The starting design was a helical minibinder of 68 residues, and the prediction found no settled place for it on its target, phosphinothricin N-acetyltransferase.

Target sequence: MHRVTGRTPTIRSATVDDAAGCAAVYAPYVRDTAVTFEVDPPSAKVVAGRIAASLAAHAWLVLEDAGRVTGFAYGCPHRERPAYRWACDVSVYLEPGRRRTGAGRALYEALLPRLAERGLRTAVAGITLPNDASIGLHRALGFEPVGTYRAIGYKLGAWHDVAWLQRPLGTAGSDPPAEPT

Starting binder sequence: SREEFFKLIKEKLKEYAKQGDLNKFFGAVYYGLESNRSKKKADKFAELFVDALETGDFEKFLEAVKKL

The two are predicted to dock like this:
């Protein structure tokens, strides 16, 4: 019996043409949650620029199902001072139907090796609390808690705490580290 | 200062254009703006850069950046 397949979701590198799909996934989180501390949903053109910036020295992946972006994950610099250039922040966003399906794990499993291949040494994640699902996901991927900022952001009529977690990328390298690519 | 910022943008554009890596130029400036200036300015810079890529008009880009 030949099964006529619907396509399974795929994970691939983004291009700037994915900006509208990524913006659509992201906007409800911006409007309706404290998962991100942005308050105004960015336009597709703004998201295109963010994709281009991340691709230059980090990575941005999309989850695609039947030609539609249904999730994404990306890396970006942790902080601007040059000593931080081997650390990156990582984030993942999924449309509601993709949560609890393993998609977030699959996106990070694809993302983290790409960041390591560029010479980045540490991935960092900030998670607005409560979010046991995200904490569980990050711990399962080898992130360990660093600490929690209490009442650090105000959004949607409330103060929010943010947990910070980190994990190493790649193998321990010698000093001095090679420049990221 | 705005004048110092614009001079830095021109110098970095020349540096990365010589290397043939315009995306690294954009990334360096975008994240610098995000960290040291308002996010609105970083996002406006991103829009201007995307417009320049689409049209090929980097003179217009530089004029608009001068006004940030």
């Amino acid at each position: 019996m030949h099964r006529v397949t619907g396509r399974t979701p795929t994970i691939r590198s983004a291009t700037v043409d994915d900006a509208a799909g990524c913006a659509a996934v992201y906007a409800p989180y911006v409007r309706d949650t404290a998962v991100t501390f942005e308050v105004d949903p960015p336009s597709a053109k703004v998201v295109a620029g963010r994709i281009a910036a991340s691709l230059a020295a980090h990575a941005w992946l999309v989850l695609e199902d039947a030609g539609r972006v249904t999730g994404f994950a990306y890396g970006c610099p942790h902080r601007e001072r040059p000593a931080y250039r081997w650390a990156c922040d990582v984030s993942v966003y999924l449309e509601p139907g993709r949560r609890r399906t393993g998609a977030g794990r699959a996106l990070y499993e694809a993302l983290l090796p790409r960041l390591a291949e560029r010479g980045l040494r540490t991935a960092v994640a900030g998670i607005t609390l409560p979010n046991d699902a995200s904490i569980g996901l990050h711990r399962a991927l080898g992130f360990e808690p660093v600490g929690t900022y209490r009442a650090i952001g105000y959004k949607l009529g409330a103060w929010h705490d943010v947990a910070w977690l980190q994990r190493p990328l790649g193998t321990a390298g010698s000093d001095p580290p090679a420049e990221p690519t | 200062s705005r004048e110092e910022f614009f001079k830095l943008i021109k110098e970095k554009l020349k540096e990365y254009a010589k290397q043939g890596d315009l995306n690294k130029f954009f990334g360096a400036v975008y994240y610098g703006l995000e960290s040291n200036r308002s996010k609105k300015k970083a996002d406006k810079f991103a829009e201007l850069f995307v417009d320049a890529l689409e049209t090929g008009d980097f003179e217009k880009f530089l004029e608009a950046v001068k006004k940030l």

All structures and outcomes here were computed, with no assay behind any verdict. Each mutant was compared with its parent, the best design up to that point, and every replacement was made in the binder.

## Mutant 1: D43->E

The predicted grip of the D43->E mutant on the target loosened. The replacement kept the negative charge at this helix 3 position and lengthened the side chain by one methylene. Neither design had a reliable pose, so no contact could explain the difference. The starting design remained the parent.

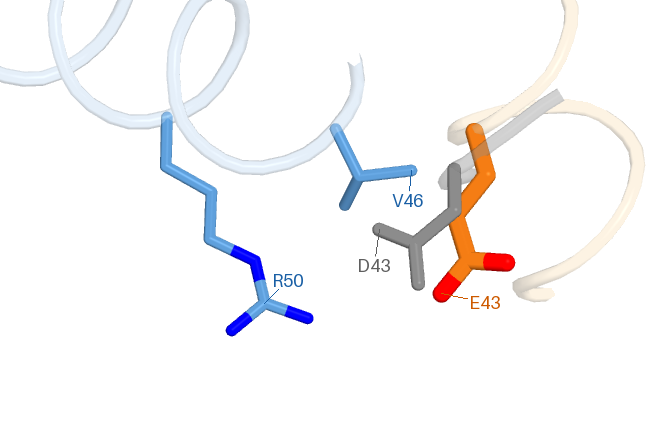
D43->E is shown with target V46 and R50, with the old side chain in gray, the new one in orange and the target residues in blue. Throughout, dashed lines are the polar contacts of just the one model drawn; a bond that most other predictions lack is treated as absent in the text.

## Mutant 2: Y31->H/S35->E/N36->D

Following Y31->H/S35->E/N36->D, the modelled complex showed impaired binding. Helix 2 acquired two acids and exchanged a tyrosine for a smaller, more polar ring. The binder still had no defined position, which left the cause open, and the set was dropped.

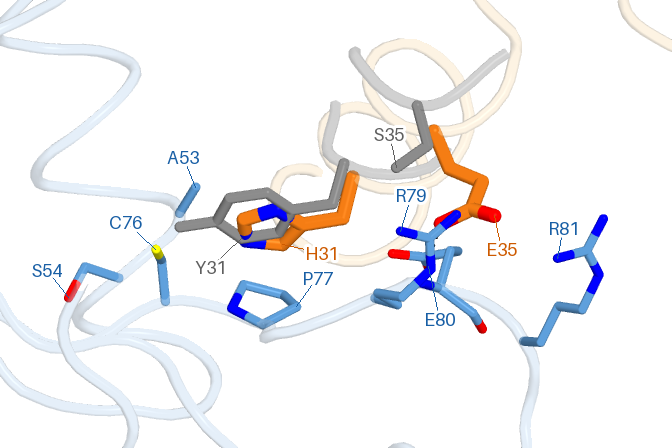
Y31->H and S35->E are shown with target residues including A53, P77, R79 and E80.

## Mutant 3: F26->P/Y31->I

Taken as a pair, F26->P/Y31->I appeared to disfavor binding in the prediction. Helix 2 lost two aromatic rings and received a proline, which cannot donate a backbone hydrogen bond. The helix may have been strained, but there were no dependable contacts to examine, and the parent was kept.

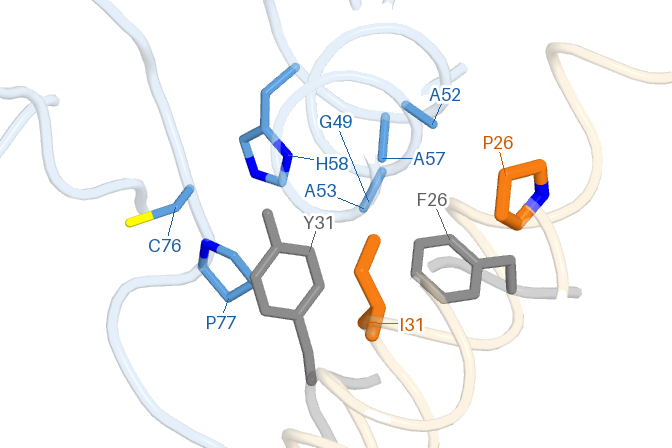
F26->P and Y31->I are shown with target residues including G49, A52, A53, A57 and P77.

## Mutant 4: S35->A/N36->L

With S35->A/N36->L, predicted binding came out stronger than for the parent. A definite pose emerged, in which both new helix 2 side chains rested against target E80. Alanine and leucine favor helices more than serine and asparagine do, and they can pack along the aliphatic stem of a glutamate. Either property may have helped, although the two replacements were not tested apart. This mutant became the parent.

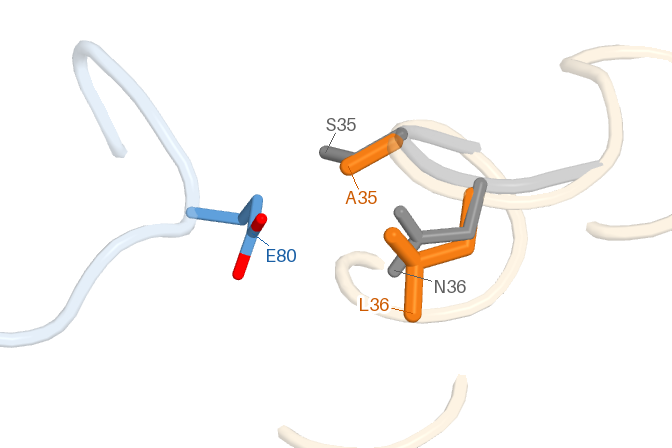
S35->A and N36->L are shown with target E80.

## Mutant 5: K24->F/F26->L/Y31->F

The computed verdict on K24->F/F26->L/Y31->F was a probable impairment, and a large one. In the parent, binder K24 had hydrogen-bonded to the backbone of target A56 and T181, despite lying near the like charge of target R118. Binder F26 had covered target G49, A52 and A53. Binder Y31 had lain against target A53, C76 and P77 and hydrogen-bonded to the backbone of target S54.

The mutant had no reliable pose. Phenylalanine side chains cannot supply those hydrogen bonds, a plausible cost, although the smaller residue at position 26 could also have mattered. None of these helix 2 replacements was kept.

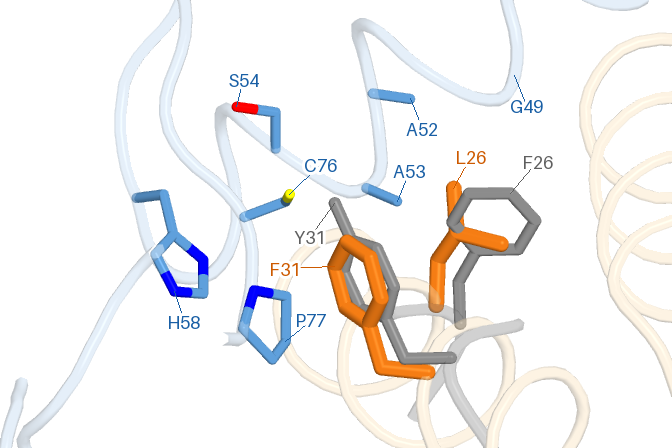
F26->L and Y31->F are shown with target residues including G49, A52, A53, S54 and P77.

## Mutant 6: F26->A/V50->F

The modelled grip of the F26->A/V50->F mutant tightened. Binder A26 only grazed target A52, giving up most of the old ring's contacts. On helix 3, however, where valine had made no lasting contact, binder F50 packed against target V16, K45 and A48.

The binder also shifted. Its N23 met target V16 and its Y30 settled on target G49 and R50, while its K24 lost both the backbone hydrogen bonds and the unfavorable approach to target R118. The new ring probably supplied a hydrophobic anchor, and removing the old one may have permitted the move. Both replacements were carried forward.

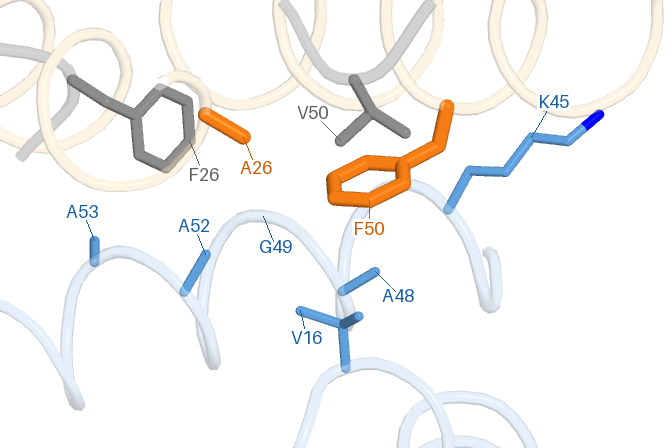
F26->A and V50->F are shown with target V16, K45, A48, G49, A52 and A53.

## Mutant 7: Y31->I/D43->G/E54->I

Following Y31->I/D43->G/E54->I, the complex showed severely impaired binding in the prediction. Binder D43 and E54, both on helix 3, had formed salt bridges with target R50 and K45 respectively. D43 had also touched target V46, and binder Y31 had rested on target A57. The mutant could not be placed with confidence. Losing both charge pairs probably outweighed any relief of the repulsion between binder D43 and target E38, although position 31 may have contributed. The parent stood.

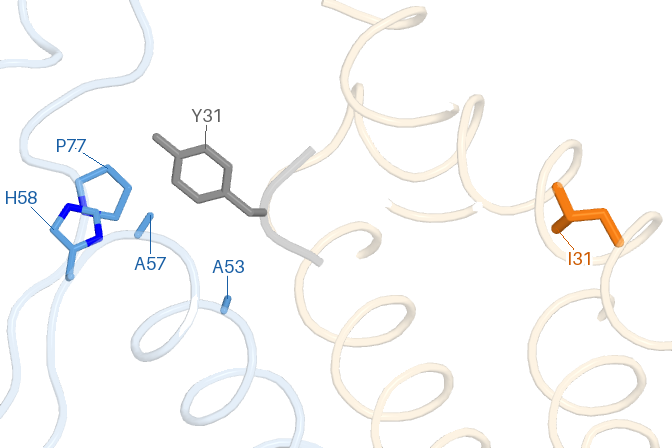
Y31->I is shown with target A53, A57, H58 and P77, with the mutant laid onto the parent's pose.

## Mutant 8: Y31->G/F50->A/D51->E

Taken together, Y31->G/F50->A/D51->E appeared to disfavor predicted binding strongly. The defined pose vanished. Alanine could hardly fill the space that binder F50 had occupied against target V16, K45 and A48, and glycine left no side chain to meet target A57. Binder D51 had packed against target K45 and formed a salt bridge with it; glutamate kept the charge but altered the reach. The loss could not be apportioned among the three, and all were discarded.

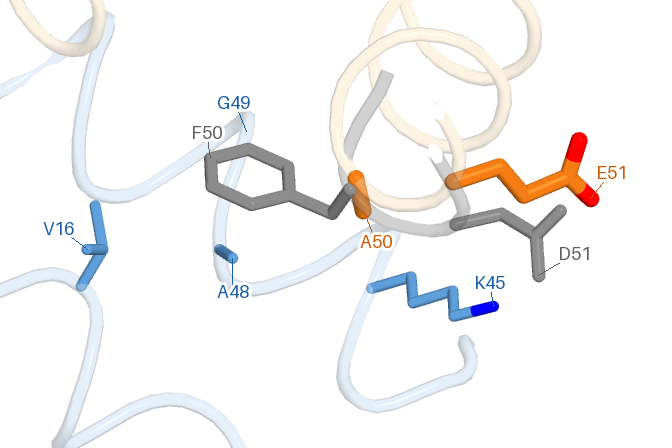
F50->A and D51->E are shown with target V16, K45, A48 and G49.

## Mutant 9: A26->W

With A26->W, computed binding came out far weaker than for the parent. The alanine had just brushed target A52, and tryptophan alone was enough to abolish the settled pose. Phenylalanine had fitted here in the earlier arrangement, so the shifted binder probably left too little room for a large ring. Alanine was retained.

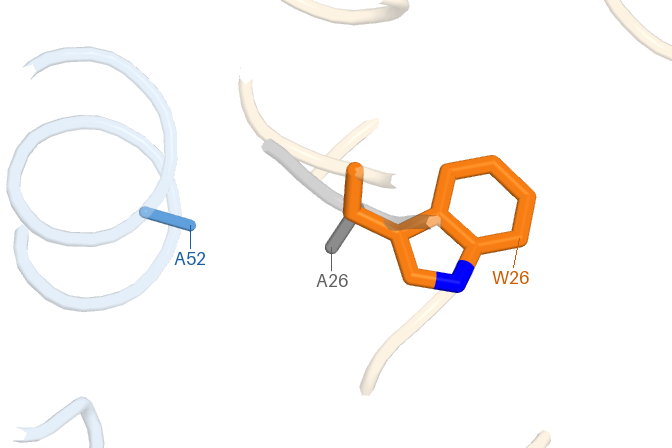
A26->W is shown with target A52.

## Mutant 10: N23->Q/D43->L

For N23->Q/D43->L, the prediction was a probable and severe impairment. Binder N23, on helix 2, had packed against target V16, and binder D43 had lain on target V46 while pairing with target R50. No dependable pose remained. Leucine could in principle preserve the packing but not the salt bridge, which again suggested a role for the charge, though the longer amide at position 23 may have shared the blame. The parent was unchanged.

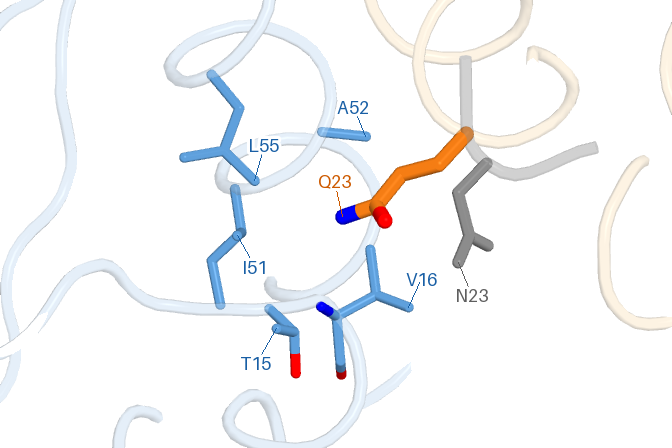
N23->Q is shown with target T15, V16, I51, A52 and L55, with the mutant superimposed on the parent's pose.

## Mutant 11: S38->G

The predicted grip of the S38->G mutant tightened greatly. This binder residue lay in the loop between helices 2 and 3 and made no persistent target contact as either serine or glycine, so contacts did not explain the gain. Glycine tolerates backbone angles that are costly for other residues and may have eased the turn between the two contacting helices. It was carried forward.

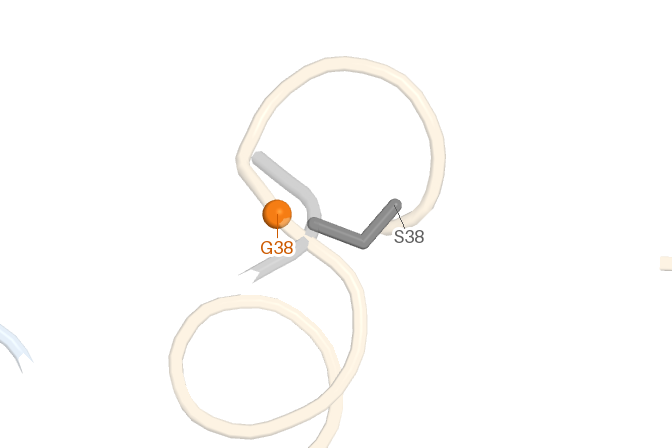
S38->G is shown, with no target residue near enough to be drawn.

## Mutant 12: K12->L/Y31->N/K39->Q

Following K12->L/Y31->N/K39->Q, the modelled complex showed improved binding. Binder Y31 had by then been resting on target A57 and P77; asparagine instead packed against target A53 and hydrogen-bonded to its backbone. Binder K39, on helix 3, had pressed a positive charge close to target R50, whereas the neutral glutamine only skimmed it. Position 12, on helix 1, stayed out of the interface. The new hydrogen bond and the relieved repulsion were both plausible contributors, and all three replacements passed into the parent.

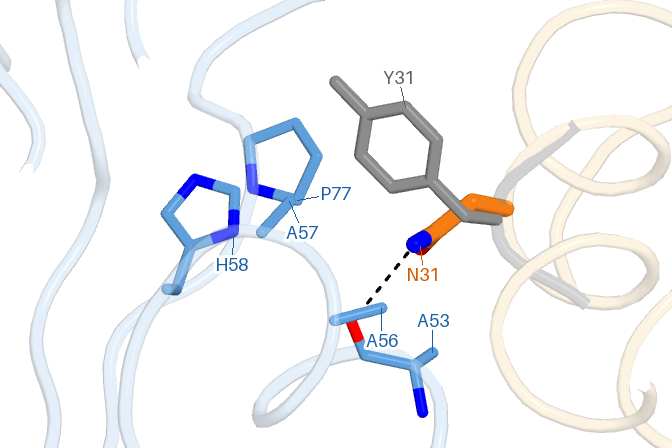
Y31->N is shown with target A53, A56, A57, H58 and P77.

## Mutant 13: Y30->S/E47->Y/E54->Y

As a set, Y30->S/E47->Y/E54->Y appeared to weigh heavily against binding in the model. Binder Y30 had spread over target G49, R50 and A53, a surface too broad for serine to cover. Binder E47 had hydrogen-bonded to target S43 and touched target V46, and binder E54 had paired with target K45. The mutant lacked a clear pose, perhaps because it gave up packing and polar contacts at once, and it was set aside.

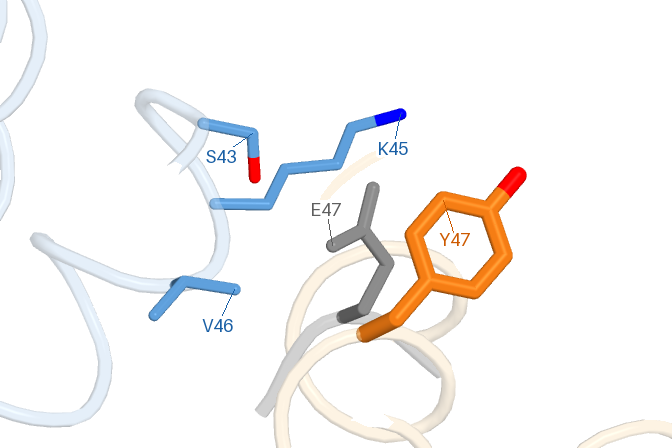
E47->Y is shown with target S43, K45 and V46, with the mutant laid onto the parent's pose.

## Mutant 14: A26->N/A46->G/E47->K

With A26->N/A46->G/E47->K, predicted binding came out much weaker than for the parent. Binder A26 had lightly touched target A52, and binder A46 had done the same at target K45, V46 and G49. Lysine replaced the acid that had bonded to target S43 and might have been repelled by target K45, while glycine could have destabilized helix 3. No reliable pose survived to distinguish these possibilities, and the parent was kept.

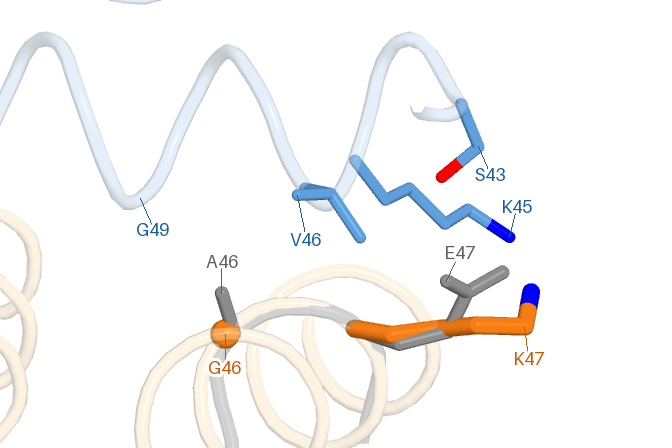
A46->G and E47->K are shown with target S43, K45, V46 and G49, with the mutant placed in the parent's pose.

## Mutant 15: A28->V/G32->A/E34->L

The computed verdict on A28->V/G32->A/E34->L was a probable improvement. None of these helix 2 positions had been in steady contact with the target. Afterward, binder L34 packed against target P77, V28 grazed target A56, and A32 still made no lasting contact. Leucine suits the nonpolar ring of proline, and alanine in place of glycine may have steadied the helix, but no replacement could be credited alone. All three were kept.

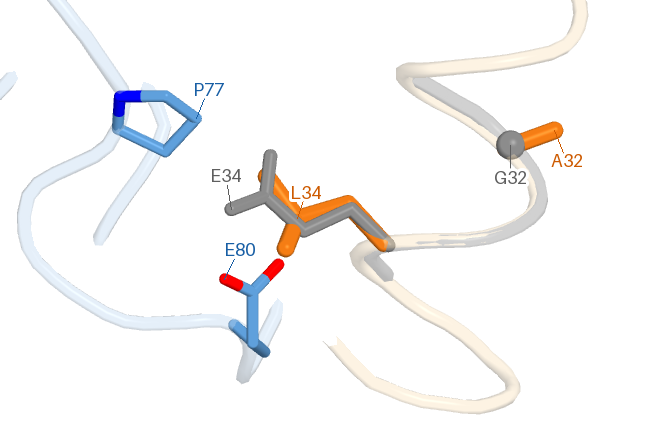
G32->A and E34->L are shown with target P77 and E80.

## Mutant 16: G27->I/Y30->I

The modelled grip of the G27->I/Y30->I mutant loosened sharply. Binder G27 had lain just within reach of target A52, A53 and A56, next to the patch covered by binder Y30. Small residues let helices approach closely, so a branched side chain at position 27 may have wedged them apart, and losing the flat ring at position 30 may have added to the damage. The pose became uncertain, and the pair was rejected.

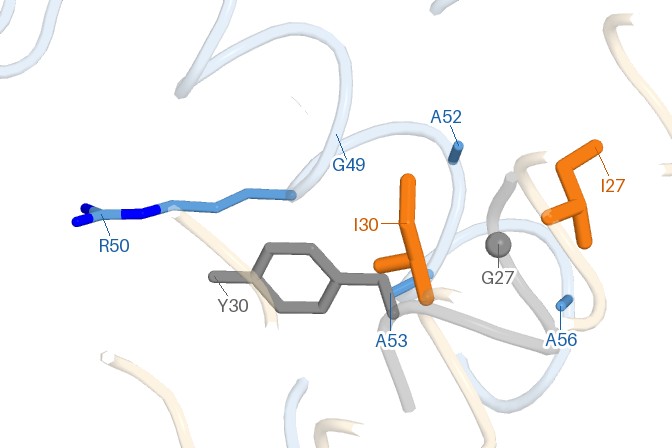
G27->I and Y30->I are shown with target G49, R50, A52, A53 and A56.

## Mutant 17: K14->E/L33->F

Following K14->E/L33->F, predicted binding was essentially unchanged. Neither position 14 on helix 1 nor position 33 on helix 2 engaged the target steadily before or after, consistent with their tolerating a reversed charge and a larger side chain. The parent was retained.

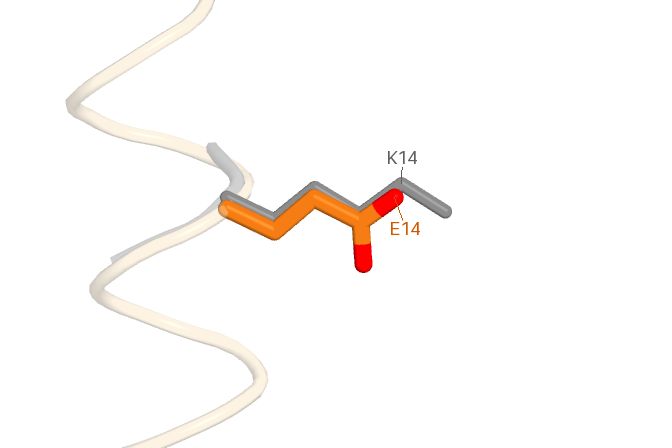
K14->E is shown, with no target residue close enough to appear.

## The best design

The best design was mutant 15, which carried K12->L/F26->A/A28->V/Y31->N/G32->A/E34->L/S35->A/N36->L/S38->G/K39->Q/V50->F. It had a confidently modelled interface and was predicted to bind far better than the starting design.

Final binder sequence: SREEFFKLIKELLKEYAKQGDLNKFAGVVYNALLALRGQKKADKFAELFFDALETGDFEKFLEAVKKL

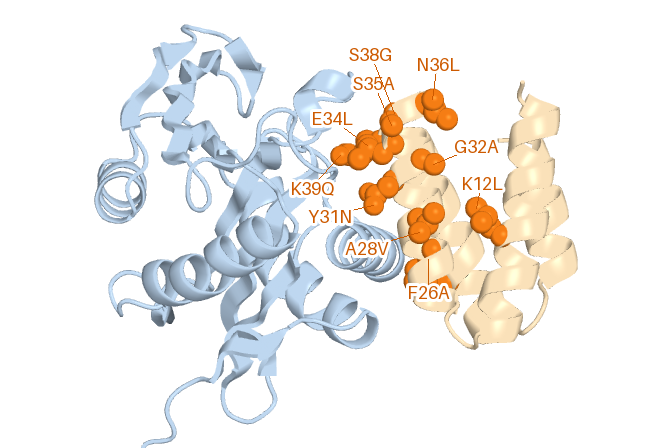
The whole final complex is shown with the target in pale blue, the binder in pale orange and the side chains that differ from the start as orange spheres.

## What the predictions favored

The predictions favored a binder that laid helices 2 and 3 against the helical stretch of the target from K45 to A57. On helix 3 they favored an aromatic ring at position 50, packed against target V16, K45, A48 and G49, with acids around it. Binder D43 paired with target R50, E47 hydrogen-bonded to target S43, and D51 and E54 both paired with target K45.

On helix 2 they favored N23 against target V16, a broad ring at position 30 over target G49, R50 and A53, a short amide at position 31 to reach the backbone of target A53, and a nonpolar side chain at position 34 for target P77. Small residues at binder positions 26 and 27, helix-forming residues at 35 and 36, and glycine in the loop at 38 completed the preferred pattern.

The predictions argued against bulk at binder position 26 in the final pose, and probably at 27. Mutants that removed the rings at 30 or 50, or the interface acids of helix 3, also fared badly, and positive charge facing target K45 or R50 seemed best avoided. Only D43->E, A26->W and S38->G were tested singly, so the other preferences remained inferences from grouped replacements and modelled contacts.